The binder covers a patch where two helices of the target lie beside a short loop containing a proline and a glycine. Leucines and a tyrosine offer hydrophobic surface there, with acidic side chains along one edge. The target is the adaptor protein ClpS core domain-containing protein from Emiliania huxleyi, and the binder is a helical minibinder of 83 residues.

Target sequence, possibly one domain of the protein: KFKLLLFNDTMNKREYVARILQQSVPGLTAADAYLIMQKAHKSGMAVVGVFELAEAYCDLLKAGGLIASVTEDE

Starting binder: SLSEELKEAQEELALSRLNRKALKLAYAIFKRRAASSGTSPARIAKVKSHYLRDSAFFNLAIQVAKFLVKELKERLREREEEQ

Modelled complex:
Amino acid sequence: KFKLLLFNDTMNKREYVARILQQSVPGLTAADAYLIMQKAHKSGMAVVGVFELAEAYCDLLKAGGLIASVTEDE
Amino acid sequence: SLSEELKEAQEELALSRLNRKALKLAYAIFKRRAASSGTSPARIAKVKSHYLRDSAFFNLAIQVAKFLVKELKERLREREEEQ
């Protein structure tokens, strides 16, 4: 499995970031998406979760204009 | 209230459909990349297993949400006809 990361984003509104997270990553609640967005804003980076398809979700987040990456969960 | 419950059920249905769509797109992306790279057969099987499990979950969530929306719409119609 891979860890999906979201980074701080000064170009997109916070509501947009949360919406794209929820639309692109299955299983996130609205509260989850909001907290992840807030963590990335406050700390520069947040862990979205650990997924088998994290690389593909990362691609979806990037397609939505967000700054994301993956790392192996080890 | 019934109308608030209906709105919540409709939102859950919409989200479940978006989640299923996102999962299908993610799996398609994975398969395309696996076909053009040296992805191991074990990795391919593991991802397919997770995809099938999550896909079944979202299909069920959609059916449950559709049933709830239908039931709430009917209860609202009955209440309005009792006026």
């Amino acid at each position: 499995k891979f860890k999906l990361l979201l980074f701080n984003d000064t170009m997109n509104k916070r509501e947009y970031v949360a919406r794209i997270l929820q639309q692109s990553v299955p299983g996130l609640t609205a509260a989850d998406a909001y907290l992840i967005m807030q963590k990335a804003h406050k700390s520069g980076m947040a862990v979205v979760g650990v997924f088998e398809l994290a690389e593909a979700y990362c691609d979806l987040l990037k397609a939505g204009g967000l700054i994301a990456s993956v790392t192996e969960d080890e | 209230s019934l109308s608030e419950e209906l709105k919540e059920a409709q939102e859950e249905l919409a989200l479940s459909r978006l989640n299923r769509k996102a999962l299908k797109l993610a799996y398609a992306i994975f398969k395309r990349r696996a076909a053009s790279s040296g992805t191991s057969p074990a990795r391919i099987a593991k991802v397919k297993s997770h995809y099938l499990r999550d896909s079944a979950f979202f299909n069920l969530a959609i059916q449950v949400a559709k049933f709830l929306v239908k039931e709430l719409k009917e209860r609202l119609r009955e209440r309005e006809e009792e006026q």

Every structure and outcome here is computed from models of the complex, and none is measured. Each round makes swaps in the best binder so far, the incumbent, and is compared with it.

What happens in round 1, with A22→V and F30→L? Both sit on the binder's first helix, A22 against the target's S24 and P26, and F30 against its L53.

Prediction: The pair is expected to be harmless, but no better, so the starting design stays. V22 adds the target's V25 and L30 adds its A56. Elsewhere, contacts shift both ways: the binder's R43 gains a salt bridge, for example, while its K46 loses one. Gains and losses may simply cancel.

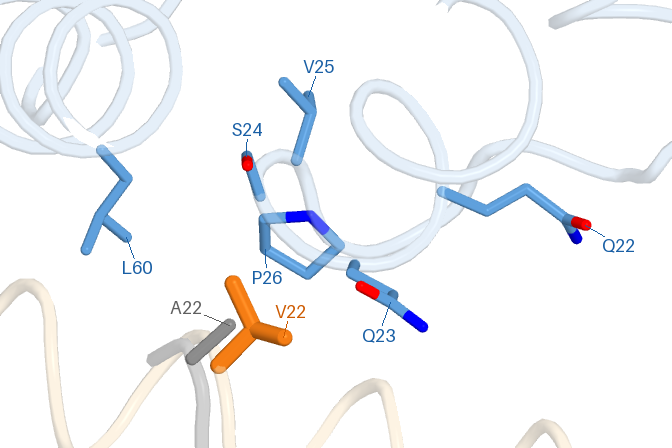
A22→V near the target's S24, V25 and P26, with the old side chain gray, the new one orange and target residues blue. Throughout, dashed lines are the polar contacts of just the one model drawn; the text follows the consensus of the predictions, so the two can differ.

How does round 2 fare with R33→K and F58→W? R33, on the first helix, forms a salt bridge with the target's D59, and F58, on the second, rests on its P26.

Prediction: This variant is expected to be a stronger binder and becomes the incumbent. K33 keeps the salt bridge, while W58 meets the target's G27. A broad indole may suit the exposed backbone of a glycine, though either swap could be responsible.

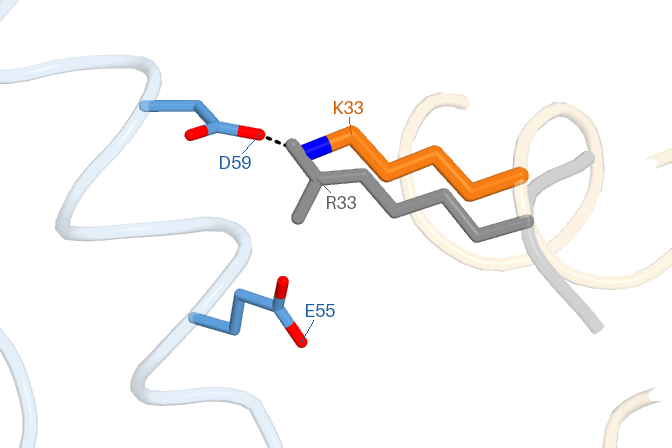
R33→K beside the target's E55 and D59.

What about L23→I and H50→N in round 3? L23, on the first helix, only grazes the target's P26, L53 and Y57. H50, on the second, lies against its E52.

Prediction: The variant is less likely to bind, by the model, which cannot place it reliably. With no new contacts to read, we can only suspect that isoleucine's branching fits poorly or that asparagine covers less surface than the histidine ring.

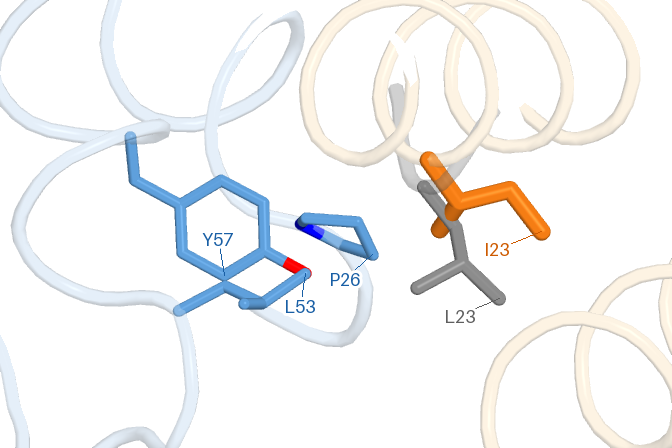
L23→I with the target's P26, L53 and Y57.

Round 4 brings L25→M and I29→L; what follows? Both first-helix residues touch the target's L60, and I29 also reaches its A56.

Prediction: Together they are predicted to be harmful. Both new side chains still meet L60, but L29 no longer reaches the target's A56, and the binder's A26 loses the target's L53. Shape probably matters here as well as hydrophobicity.

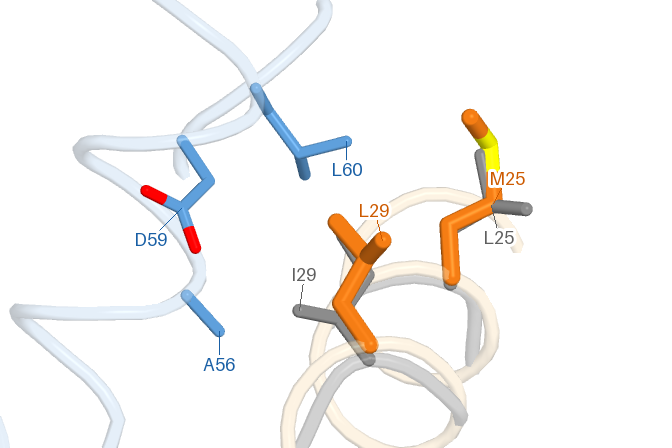
I29→L and L25→M by the target's A56, D59 and L60.

Where do N19→Y and R43→D take round 5? N19, on the first helix, touches the target's P26 and hydrogen bonds to its G27 backbone. R43, on the second, holds the target's E52 by a salt bridge and a backbone hydrogen bond.

Prediction: We should expect a much weaker binder, with no dependable placement. Aspartate would put a negative charge beside E52, and tyrosine may crowd the loop.

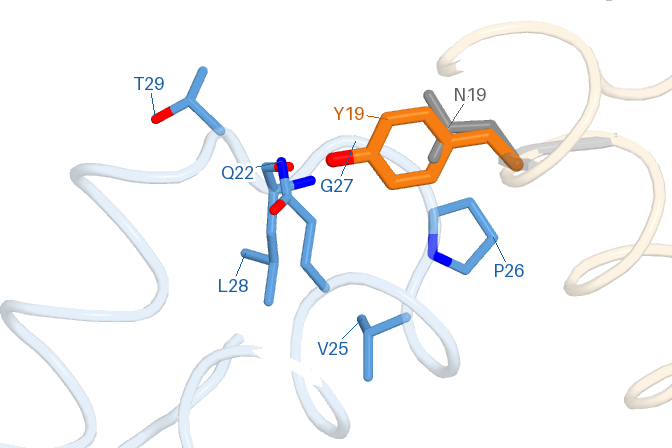
N19→Y overlaid on the incumbent's pose, near the target's P26 and G27.

What do N19→S and H50→Y do in round 6? The old residues meet separate parts of the target, N19 its P26 and G27, and H50 its E52.

Prediction: The combination is far less likely to bind, by the model, and its position is uncertain. Serine shortens one side chain and tyrosine enlarges the other, but this round cannot tell us which matters, or whether it takes both.

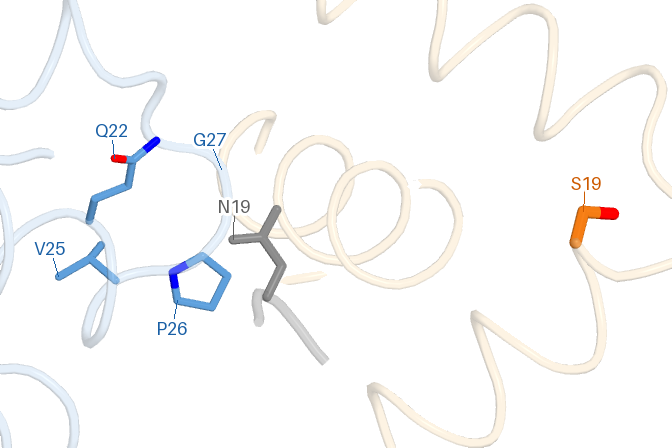
N19→S set onto the incumbent's pose beside the target's V25, P26 and G27.

How about I29→L with H50→K in round 7? I29 sits against the target's A56 and L60, and H50 against its E52.

Prediction: The result is expected to be a weaker binder. L29 merely brushes the target's A56 and D59, and K50 finds no lasting partner despite the acid nearby. Lost packing at either site could explain it, and a complementary charge does not guarantee a salt bridge.

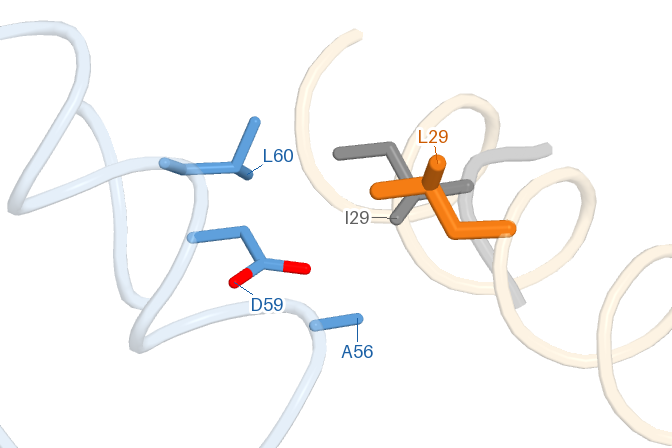
I29→L facing the target's A56, D59 and L60.

What comes of A22→M and A26→M in round 8? On the first helix, A22 faces the target's S24 and P26, and A26 its L53 and Y57.

Prediction: These swaps are predicted to be very harmful, and no trustworthy complex emerges. The alanines probably let the helix lie close to the target, where long methionines would wedge the surfaces apart.

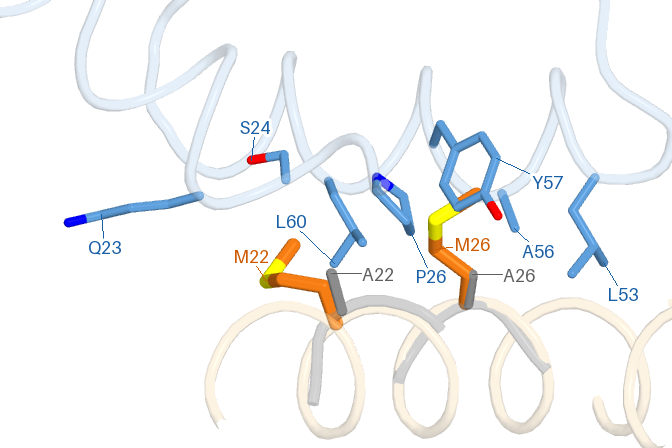
A22→M and A26→M superimposed on the incumbent's pose, with the target's S24, P26, L53 and Y57.

And if round 9 pairs A22→M with R43→K? A22 touches the target's S24 and P26, while R43 bonds to both the side chain and backbone of its E52.

Prediction: Again a much weaker binder is expected, without a reliable pose. Position 22 accepted valine but may lack room for methionine. Lysine keeps the charge at 43, yet offers fewer hydrogen-bonding options than arginine, so both swaps are suspects.

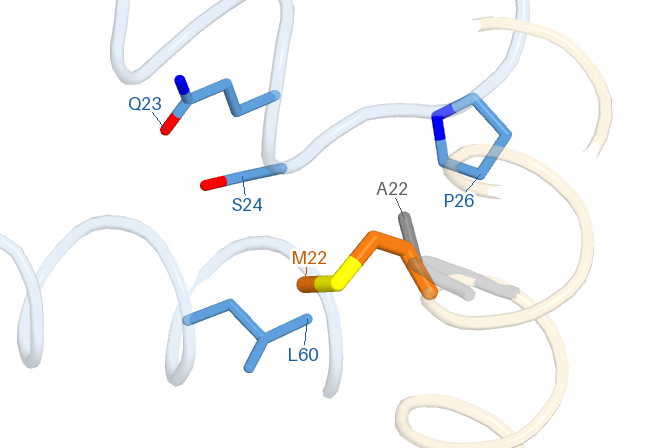
A22→M near the target's S24 and P26.

What do L18→F and L23→K bring to round 10? These first-helix leucines make only glancing contact, L18 with the target's Q23, and L23 with its P26, L53 and Y57.

Prediction: By the model, binding becomes far less likely, and the binder has no clear placement. Lysine may pay a price for bringing charge into hydrophobic surroundings, and the phenylalanine's bulk could contribute.

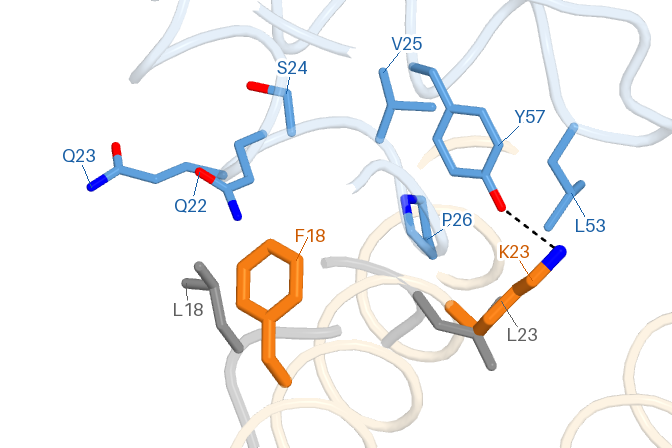
L18→F and L23→K with the target's Q23, P26, L53 and Y57.

How does round 11 turn out with N19→S, S36→T and A56→K? N19 meets the target's P26 and G27 backbone. The binder's S36 and A56, on its first and second helices respectively, have no persistent target contact.

Prediction: This is expected to be a much stronger binder, and it takes over as incumbent. S19 preserves the contact and hydrogen bond, while T36 and K56 stay off the target. The binder's L15 trades the target's Q22 for G27 and T29, and the binder's A22 gains the target's V25. The smaller serine may let the helix settle closer to the loop, although no swap is isolated. Its presence in round 6 suggests that its partners matter.

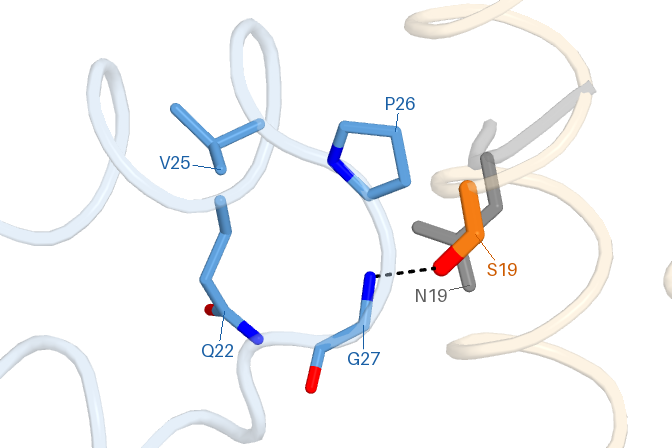
N19→S beside the target's V25, P26 and G27.

What should we make of H50→Y and Q83→N in round 12? H50 leans on the target's E52, and Q83, at the binder's tail, has no steady partner.

Prediction: The pair is predicted to be harmful. Y50 touches the target's E52 and L53, while N83 remains unengaged, so the contacts do not explain the decline. Tyrosine is the likelier cause, since it also featured in round 6.

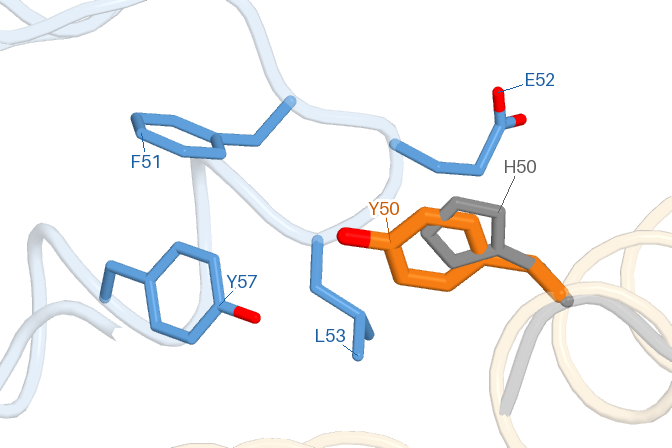
H50→Y against the target's E52 and L53.

What is the effect of L23→E and F30→M in round 13? L23 skims the target's P26, L53 and Y57, and F30 rests on its L53.

Prediction: A much weaker binder is expected, one the model cannot dock with confidence. Glutamate brings charge to a hydrophobic spot, and flexible methionine may cover L53 less well than phenylalanine or leucine. Every replacement of L23 has accompanied a decline, hinting that it matters more than its light contacts suggest.

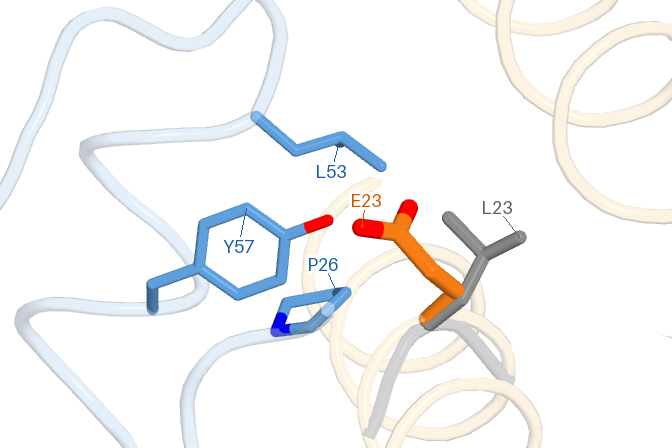
L23→E laid over the incumbent's pose, near the target's P26, L53 and Y57.

Round 14 combines L25→F, F30→M and R43→S; how does it go? L25 touches the target's L60, F30 its L53, and R43 holds its E52.

Prediction: The trio is predicted to be very harmful, leaving the pose unresolved. Serine cannot make arginine's salt bridge, a plausible cause, but the two altered hydrophobic residues may share the blame.

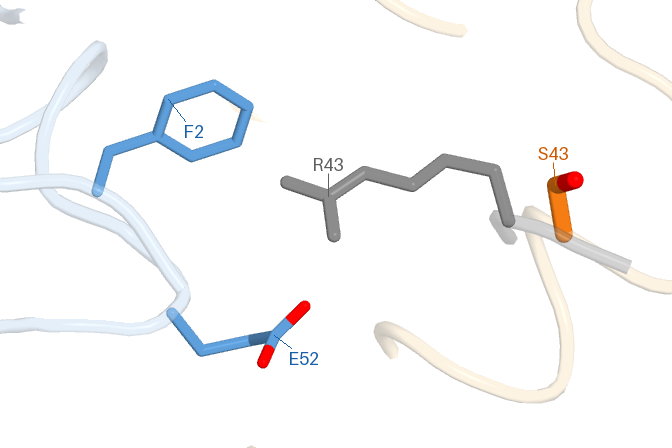
R43→S mapped onto the incumbent's pose, with the target's F2 and E52.

What about L18→Q and K46→S in round 15? L18 brushes the target's Q22 and Q23. K46, on the second helix, lies against its E52 and forms a salt bridge.

Prediction: The variant is about as likely to bind, by the model, and the incumbent stays. Q18 contacts the target's Q23 and hydrogen bonds to its backbone, while S46 hydrogen bonds to E52. These bonds may offset the lost salt bridge, or that bridge may contribute little.

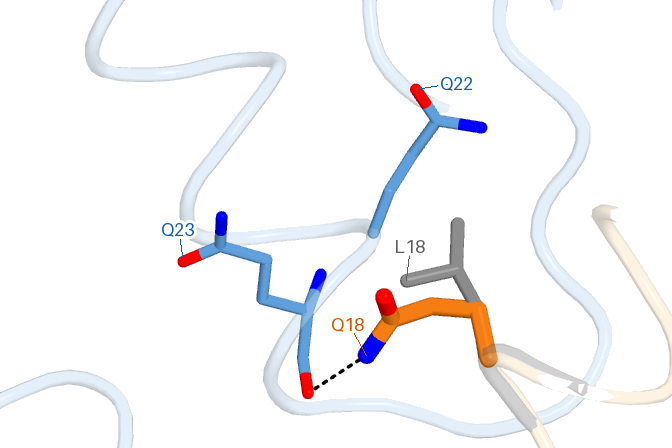
L18→Q beside the target's Q22 and Q23.

How do L15→I and L18→I perform in round 16? L15, on the first helix, lies across the target's G27, L28 and T29, while L18 grazes its Q22 and Q23.

Prediction: They are predicted to be harmless, with no gain, and are not kept. I15 retains only T29, and I18 makes the same faint contacts as before. This edge of the interface seems forgiving of modest changes.

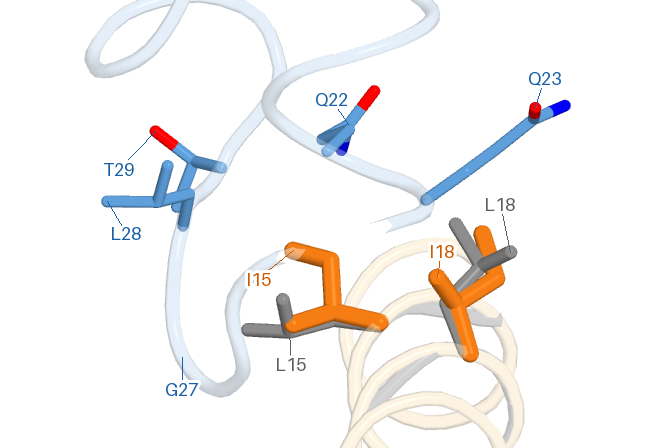
L15→I and L18→I along the target's Q22, Q23, G27, L28 and T29.

What follows from A26→S and W58→N in round 17? A26 faces the target's L53 and Y57, and W58 covers its P26 and G27.

Prediction: The variant is far less likely to bind, by the model, which settles on no convincing pose. Serine puts a hydroxyl against hydrophobic surface, and asparagine removes the ring over the loop. Either could be costly.

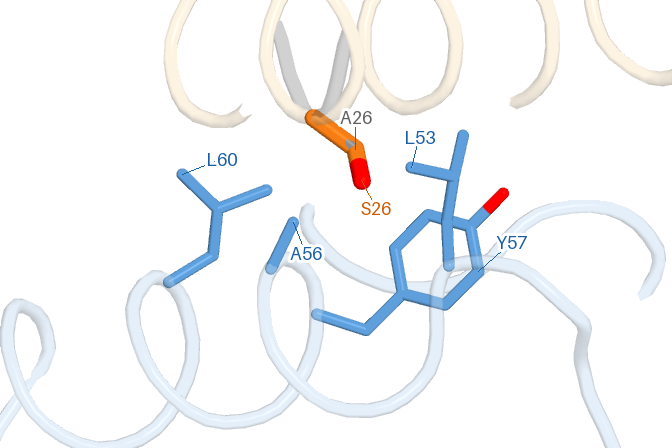
A26→S placed on the incumbent's pose, facing the target's L53 and Y57.

Where does round 18 land with E5→Q and D54→E? E5 is on the binder's first helix and D54 on its second, and neither keeps contact with the target.

Prediction: The swaps are predicted to be helpful, giving a new incumbent. Neither new residue engages the target, so contacts offer no explanation. Removing a negative charge may suit this acidic patch, and glutamate generally favors a helix more than aspartate does.

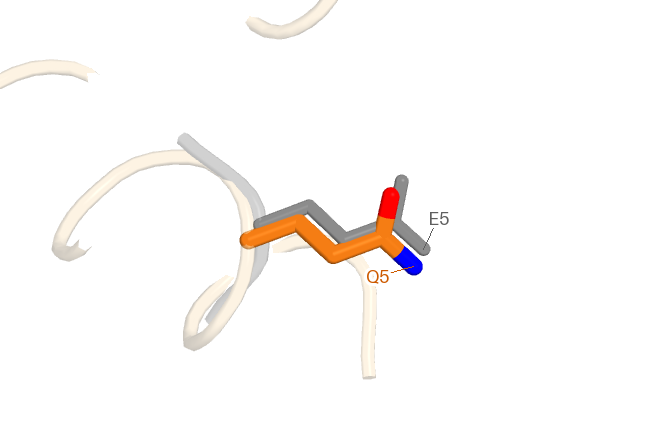
E5→Q, with no target residue near enough to be drawn.

What do S19→N and R43→K do in round 19? S19 touches the target's P26 and hydrogen bonds to its G27 backbone, while R43 bonds to the side chain and backbone of its E52.

Prediction: This is expected to be a much weaker binder. N19 keeps those contacts and adds a hydrogen bond to the target's Q22 backbone, and K43 keeps the salt bridge but loses the backbone bond. The binder's L15 returns from the target's G27 and T29 to Q22, and the binder's A22 loses the target's V25. This reverses the shift of round 11, supporting the idea that serine seats the helix better, although the loss of arginine may also count.

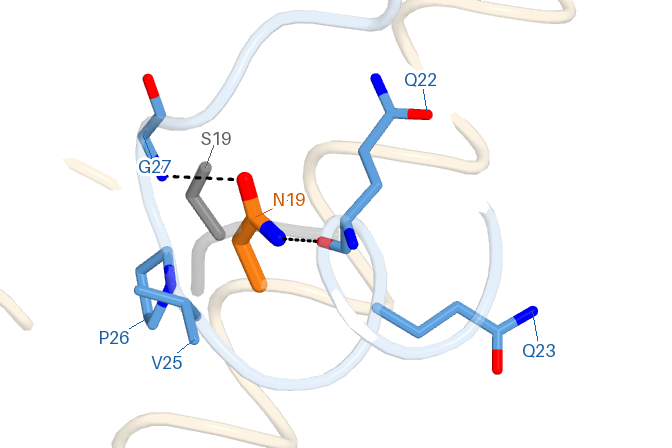
S19→N near the target's Q22, P26 and G27.

The best design overall is the incumbent from round 18, carrying E5→Q, N19→S, R33→K, S36→T, D54→E, A56→K and F58→W. Its modelled interface is confident, and it is expected to be a much stronger binder than the start.

Final binder: SLSEQLKEAQEELALSRLSRKALKLAYAIFKRKAATSGTSPARIAKVKSHYLRESKFWNLAIQVAKFLVKELKERLREREEEQ

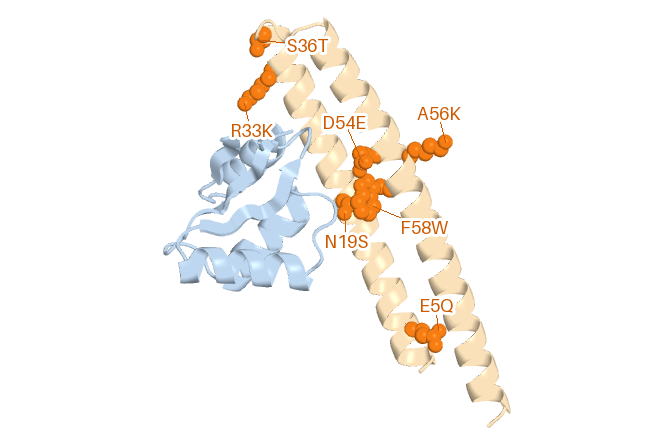
The final complex, with the target pale blue, the binder pale orange and side chains that differ from the start as orange spheres.

So what does this target want? Because swaps came in groups, the lessons for single positions are inferences. At the target's P26 and G27 loop, the predictions favor a small hydrogen-bonding serine at binder position 19, a small residue at 22 and a broad aromatic at 58. Over the target's L53, A56, Y57 and L60, they favor hydrophobic side chains of particular shapes: the binder's L25, A26, I29, F30 and V47, with L23 alongside.

At the acidic edge, they favor the binder's K33 for the target's E55 and D59, and its R43 and H50 for the target's E52. Binder positions 15, 18 and 46 appear more flexible. The predictions argue against long side chains at 22 and 26, charge at 23, methionine at 30, leucine at 29, and replacing R43 or H50, even with a lysine.